Scientist: How does a nanobody grip a largely helical surface where aromatic and aliphatic side chains lie among charged ones? Covering the greasy parts could mean stripping water from the charges beside them. The target is a Methylobacterium nucleotidyltransferase, or possibly one domain of it.

Target sequence: MSAETAIEILDSTFDLFKAMGSGIDLDLQWLEIAKRLQRVRAEARWSADLDFIAVKLKAHAAFYAGTYRRPSGPEPIDAAMARHLDEVVRHYSLLRAHLEQQLPAR

Starting nanobody: EVKLVESGGGLVQPGGSLRLSCAASGSTFSDLYMGWYRQTPGKQRDLVADIGNGGSTDYGDSVKGRFTISRDNTKNTVYLQMNSLKPEDTAVYYCYGFDSYGDDYWGQGTQVTVSS

Colleague: Every structure and outcome here is computed, and none comes from an assay. Numbering runs sequentially along each chain, with no antibody scheme. Each round alters the reference, meaning the best binder so far.

Scientist: What comes of N to V at position 53, S to F at 100 and D to Q at 104?

Colleague: That scores below the starting design. In CDR3, the new phenylalanine reaches target R70 and A80, but glutamine gives up the salt bridge to target K56, which may outweigh the extra contact. Valine touches target F63 as asparagine does.

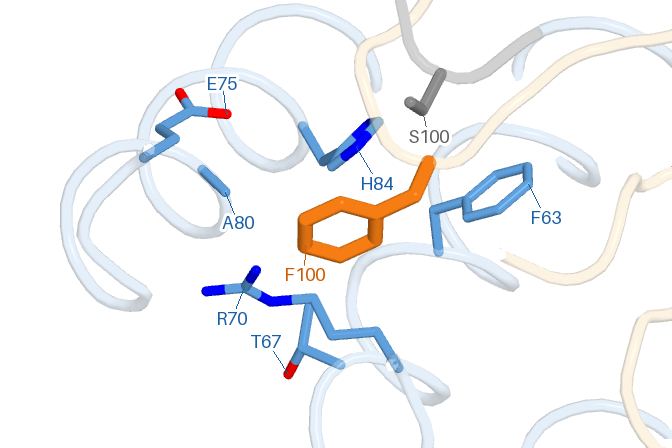
S to F at position 100 near target F63, R70, A80 and H84, with the old side chain gray, the new one orange and target residues blue. Here and below, any dashes link polar atoms that lie close in one sampled model; the text counts only contacts that most of the models share.

Scientist: And in CDR1, D to Y at position 31 with Y to W at 33?

Colleague: The pair is predicted to diminish binding. Binder Y31 reaches target R70, while W33 trades target F63 for K58. These contacts don't clearly explain the drop.

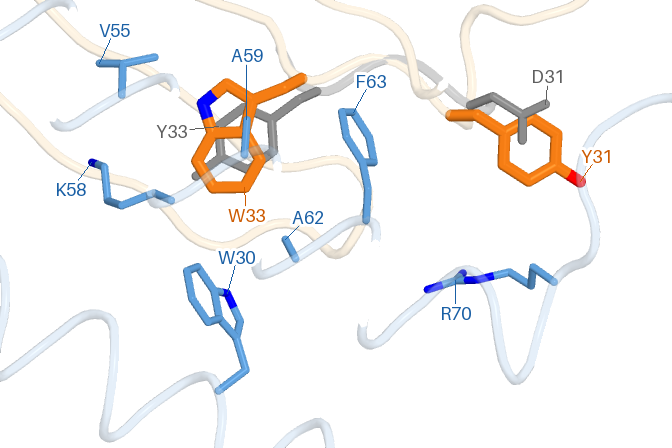
Y to W at position 33 and D to Y at 31, with target W30, K58, F63 and R70.

Scientist: In CDR2, what about D to L at position 50 and D to S at 58?

Colleague: It scores far below the reference, and no reliable binding arrangement emerges. Both original aspartates form salt bridges with target K58, so removing them plausibly leaves that lysine's charge unanswered.

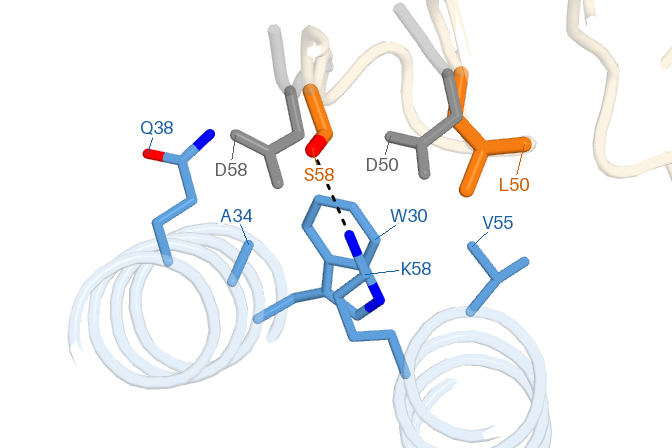
D to L at position 50 and D to S at 58, around target Q38, V55 and K58.

Scientist: Suppose it is D to Y at position 50, again with D to S at 58?

Colleague: This is computed to be strongly unfavorable, and the binder's placement is again uncertain. Tyrosine and serine can hydrogen-bond, but neither supplies a negative charge for target K58.

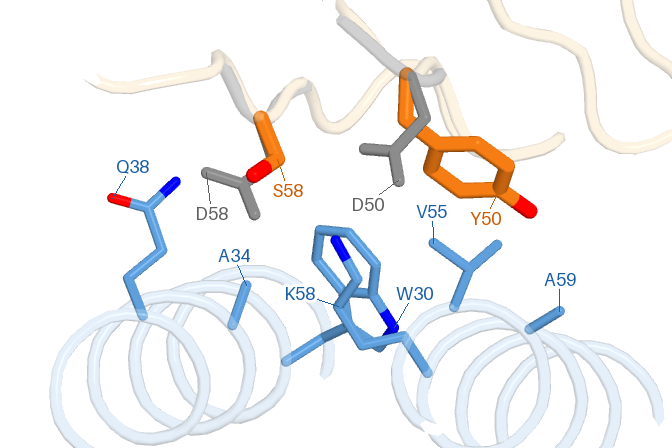
D to Y at position 50 and D to S at 58, laid onto the earlier pose near target Q38 and K58.

Scientist: What happens with G to N at position 52 and G to W at 54?

Colleague: The variant scores far above the start and becomes the reference. Neither CDR2 glycine makes steady contact. Now binder N52 meets target W30 and A62, while W54 covers target D27, W30, A62 and A65 and hydrogen-bonds to D27. Filling unused surface probably helps, though the two share the credit.

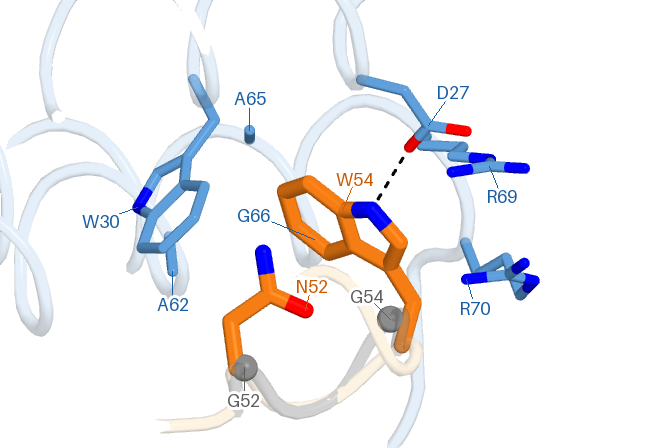
G to N at position 52 and G to W at 54, beside target D27, W30, A62 and A65.

Scientist: How about Y to E at position 59 and F to Y at 98?

Colleague: Together they are predicted to boost binding, and both carry forward. Binder Y98 keeps the ring's contacts with target K56, A59, H60 and F63, and adds a hydrogen bond to H60, a plausible source of the gain. Position 59 bonds to target Q38 through its backbone either way.

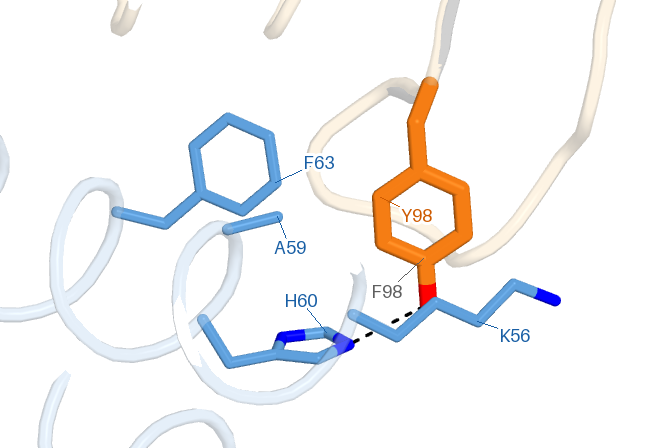
F to Y at position 98, among target K56, A59, H60 and F63.

Scientist: Then Y to F at position 33 and Y to H at 101?

Colleague: That scores about level, so the reference stays. Phenylalanine keeps most of the tyrosine's contacts, losing target A62, and histidine only grazes target R83. Neither tyrosine hydroxyl appears essential.

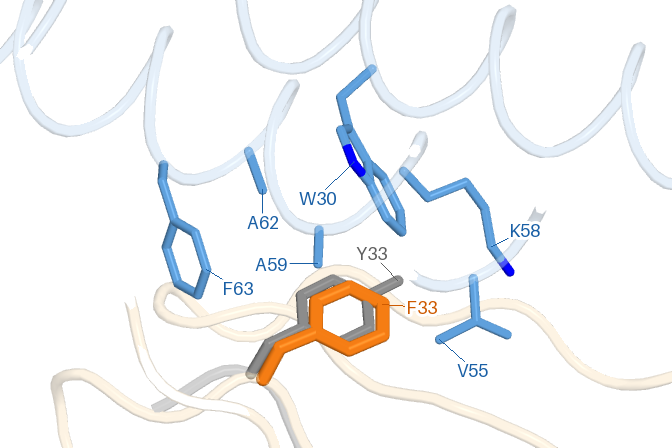
Y to F at position 33, with target W30, V55, K58, A59, A62 and F63.

Scientist: Where do N to Q at position 53, S to I at 56 and S to E at 100 lead?

Colleague: They are computed to be favorable, giving a new reference. The longer binder Q53 hydrogen-bonds to the backbone of target A62. Isoleucine extends serine's contact with target W30 to D27 and L31, suiting a partly greasy patch. Binder E100 keeps the existing contacts with target F63 and R83, and binder D31 gains a salt bridge to target R70. No single substitution can take the credit.

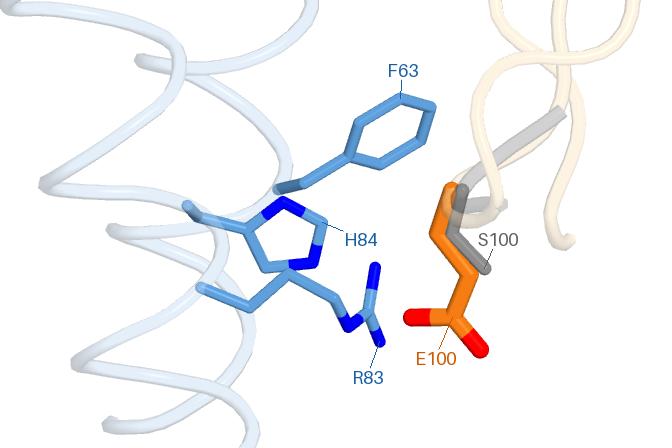
S to E at position 100, near target F63, R83 and H84.

Scientist: What of N to D at position 52 with D to S at 58?

Colleague: Predicted binding diminishes sharply. Binder D52 hydrogen-bonds to target W30, but serine offers target K58 only a hydrogen bond in place of a salt bridge, and loses target A34. The relocated charge apparently doesn't compensate.

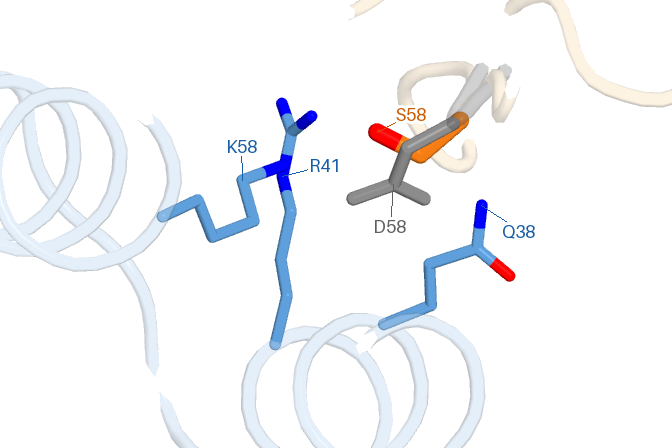
D to S at position 58 near target Q38, R41 and K58, with the old binder laid onto the new pose.

Scientist: Consider D to S at position 31, Y to R at 33 and Y to R at 101.

Colleague: The result scores far below the reference. Binder R33 puts positive charge beside target K58, whose salt bridge with binder D50 disappears, suggesting repulsion. Serine forfeits the bridge to target R70, and binder R101 drops the contact with target R83.

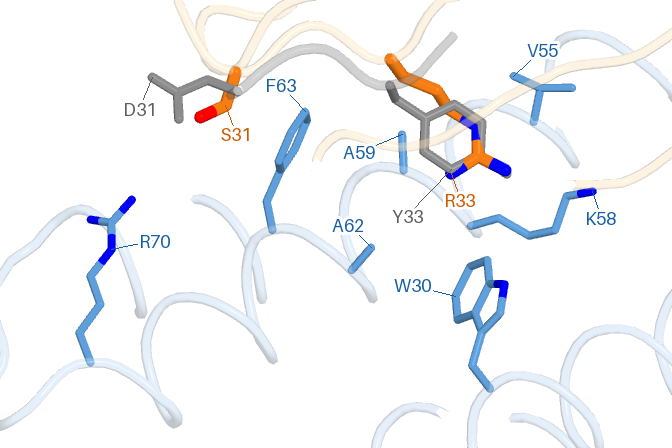
Y to R at position 33 and D to S at 31, with target K58, A59, F63 and R70.

Scientist: And N to Y at position 52, E to Y at 59 and D to N at 99?

Colleague: That set is computed to be very unfavorable. Binder Y52 adds contacts with target K58 and A62, but binder Y33 loses target W30 and K58, so the rings may compete for space. Contacts at 59 and 99 are unchanged.

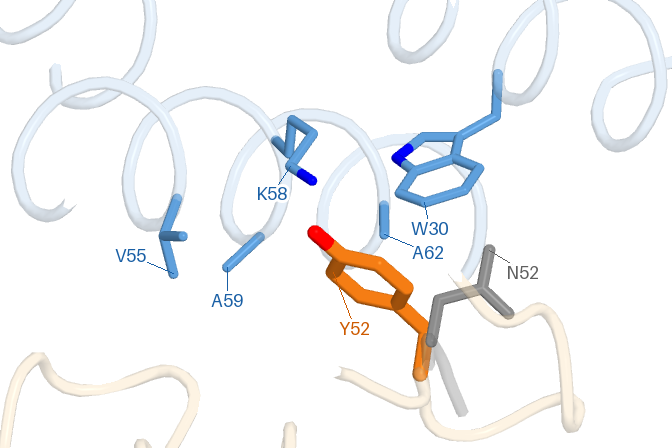
N to Y at position 52, beside target W30, K58 and A62.

Scientist: What follows from W to E at position 54, E to R at 100 and Y to G at 101?

Colleague: It scores far lower, with no dependable model of the complex. In the reference, binder W54 lies over target A62, A65, G66 and R69, while E100 and Y101 engage target R83. Losing two rings and placing arginine near arginine could each contribute.

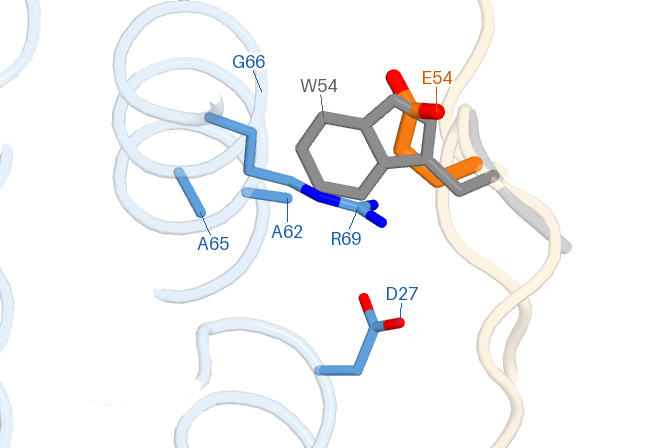
W to E at position 54, with target A62, A65, G66 and R69.

Scientist: Take D to Y at position 50 and N to W at 52.

Colleague: These are predicted to diminish binding greatly. Tyrosine touches target V55 instead of pairing with K58, and tryptophan spreads across target W30, V55, K58 and A59. The binder shifts, and its Y33 loses target W30 and V55, which suggests crowding on top of the lost charge.

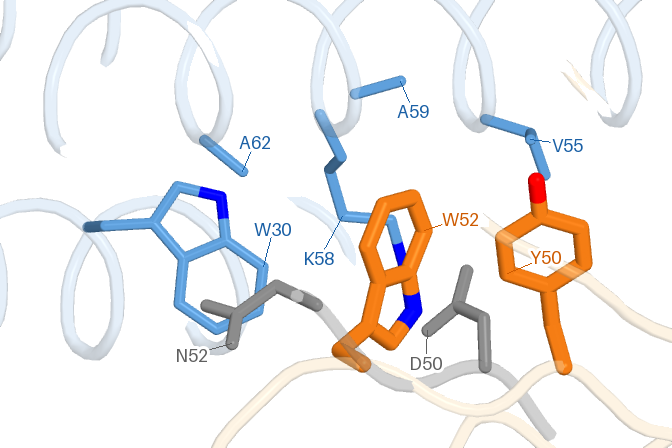
D to Y at position 50 and N to W at 52, near target W30, V55, K58 and A59.

Scientist: How do D to Q at position 50, I to D at 56 and Y to R at 101 fare?

Colleague: They score well below the reference. Glutamine reduces the salt bridge with target K58 to a hydrogen bond, binder D56 brings like charge near target D27, and binder R101 has no steady partner. All are plausible costs.

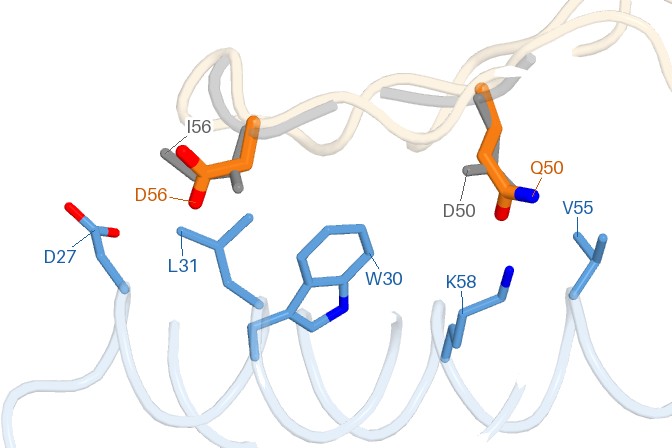
D to Q at position 50 and I to D at 56, with target D27, W30, L31 and K58.

Scientist: What about I to K at position 56, D to L at 58 and D to L at 99?

Colleague: The combination is computed to be unfavorable. The new lysine loses target L31 and forms no salt bridge with target D27. Binder L58 rests against target A34, K35 and Q38, but cannot keep the polar bonds to target Q38 and K58, a likely penalty. Position 99 stays peripheral.

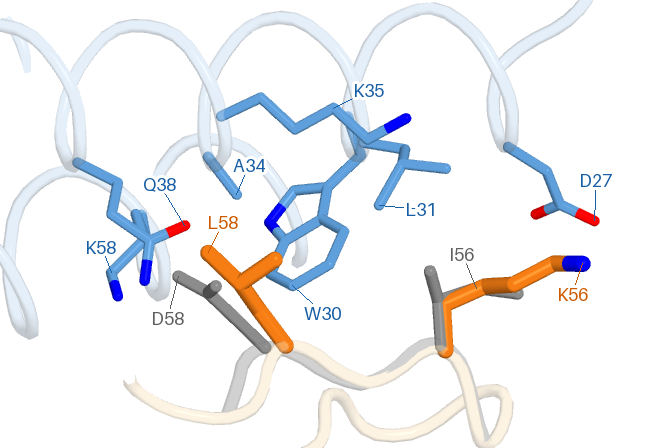
I to K at position 56 and D to L at 58, among target D27, L31, Q38 and K58.

Scientist: And S to T at position 30, D to L at 50 and D to R at 99?

Colleague: The variant falls far below the reference. Neither the threonine nor the arginine makes steady contact. Leucine touches target V55 but abandons K58, pointing again to the missing charge, and binder D31 loses its bridge to target R70.

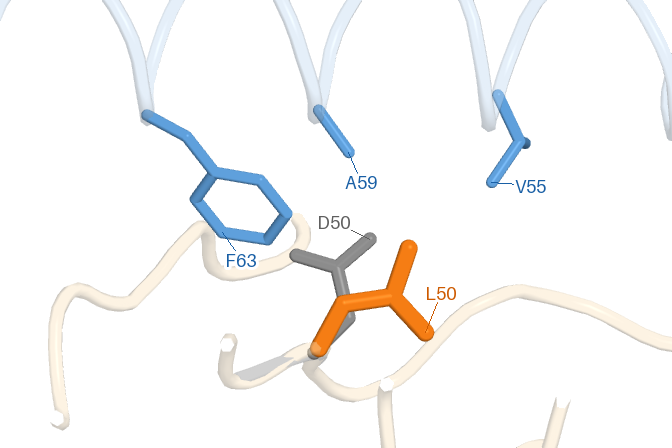
D to L at position 50 near target V55, A59 and F63, with the old binder laid onto the new pose.

Scientist: What results from D to I at position 31, N to I at 52 and D to E at 104?

Colleague: Binding is predicted to diminish markedly. Glutamate preserves the salt bridge to target K56, but binder I31 cannot pair with target R70. Binder I52 adds target A62 while binder Y33 loses target W30 and K58, so the neighboring ring may be disturbed.

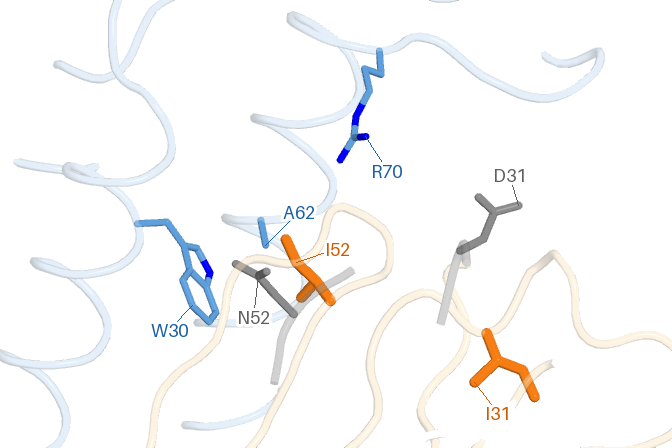
D to I at position 31 and N to I at 52, with target W30, A62 and R70.

Scientist: How about N to S at position 52, E to H at 100 and D to Q at 104?

Colleague: This is computed to be highly unfavorable. Serine no longer reaches target W30, glutamine gives up the bridge to target K56, and binder Y98 loses its hydrogen bond to target H60. Histidine exchanges contact with target F63 for an extra backbone bond to target H84, apparently too little in return.

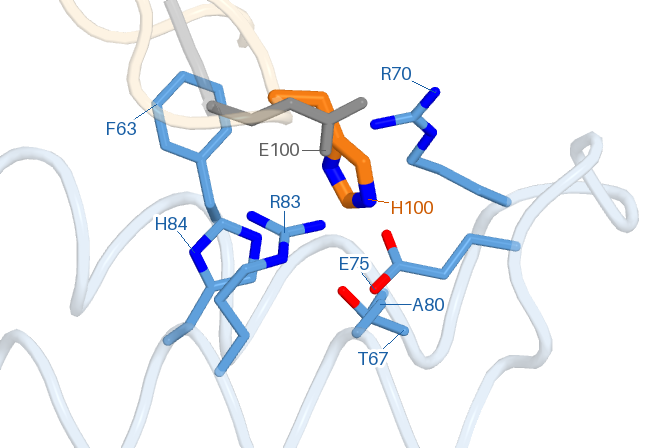
E to H at position 100, near target F63, R83 and H84.

Scientist: And D to T at position 31, T to V at 57 and Y to Q at 98?

Colleague: It scores below the reference. Binder Q98 hydrogen-bonds to target K56 but surrenders the ring's contacts with target A59, H60 and F63. Threonine at 31 loses the bridge to target R70, and position 57 remains marginal. Either loss could account for the decline.

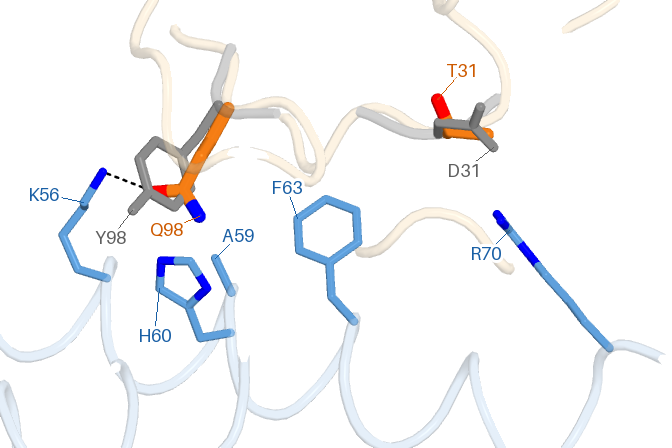
Y to Q at position 98 and D to T at 31, with target K56, H60, F63 and R70.

Scientist: Which design comes out best overall?

Colleague: The reference from round eight scores far above the start, with a confidently predicted interface. It carries N52, Q53, W54, I56, E59, Y98 and E100.

Final nanobody: EVKLVESGGGLVQPGGSLRLSCAASGSTFSDLYMGWYRQTPGKQRDLVADINQWGITDEGDSVKGRFTISRDNTKNTVYLQMNSLKPEDTAVYYCYGYDEYGDDYWGQGTQVTVSS

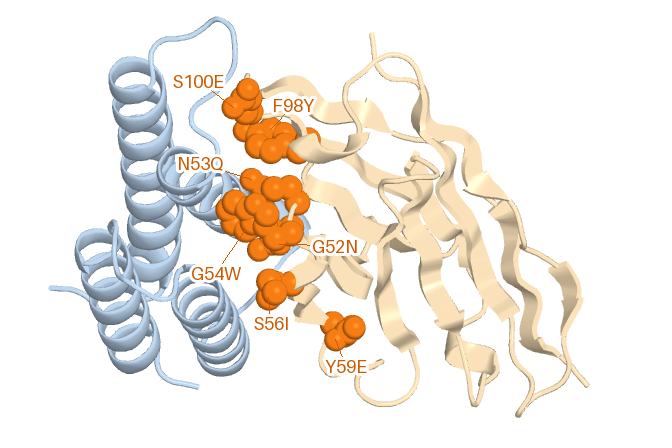
The whole final complex, with the target pale blue, the binder pale orange and side chains that differ from the start as orange spheres.

Scientist: So what does this target want from a binder?

Colleague: The predictions favor acids facing its basic residues: binder D50 and D58 for target K58, D104 for target K56, and D31 for target R70. They favor rings on the helical face, with binder Y or F at 33, W at 54 and Y at 98, while framework Y37 and W106 cover target F52. Around these, the preferred binder has a modest N52 and a greasy I56 against target W30, plus Q53 and E100 beside target F63.

Since substitutions come in groups, individual roles are inferences. Still, the predictions argue against neutralizing those acids, replacing N52 with something bulky, giving up the rings, or setting like charges near target K58 and D27.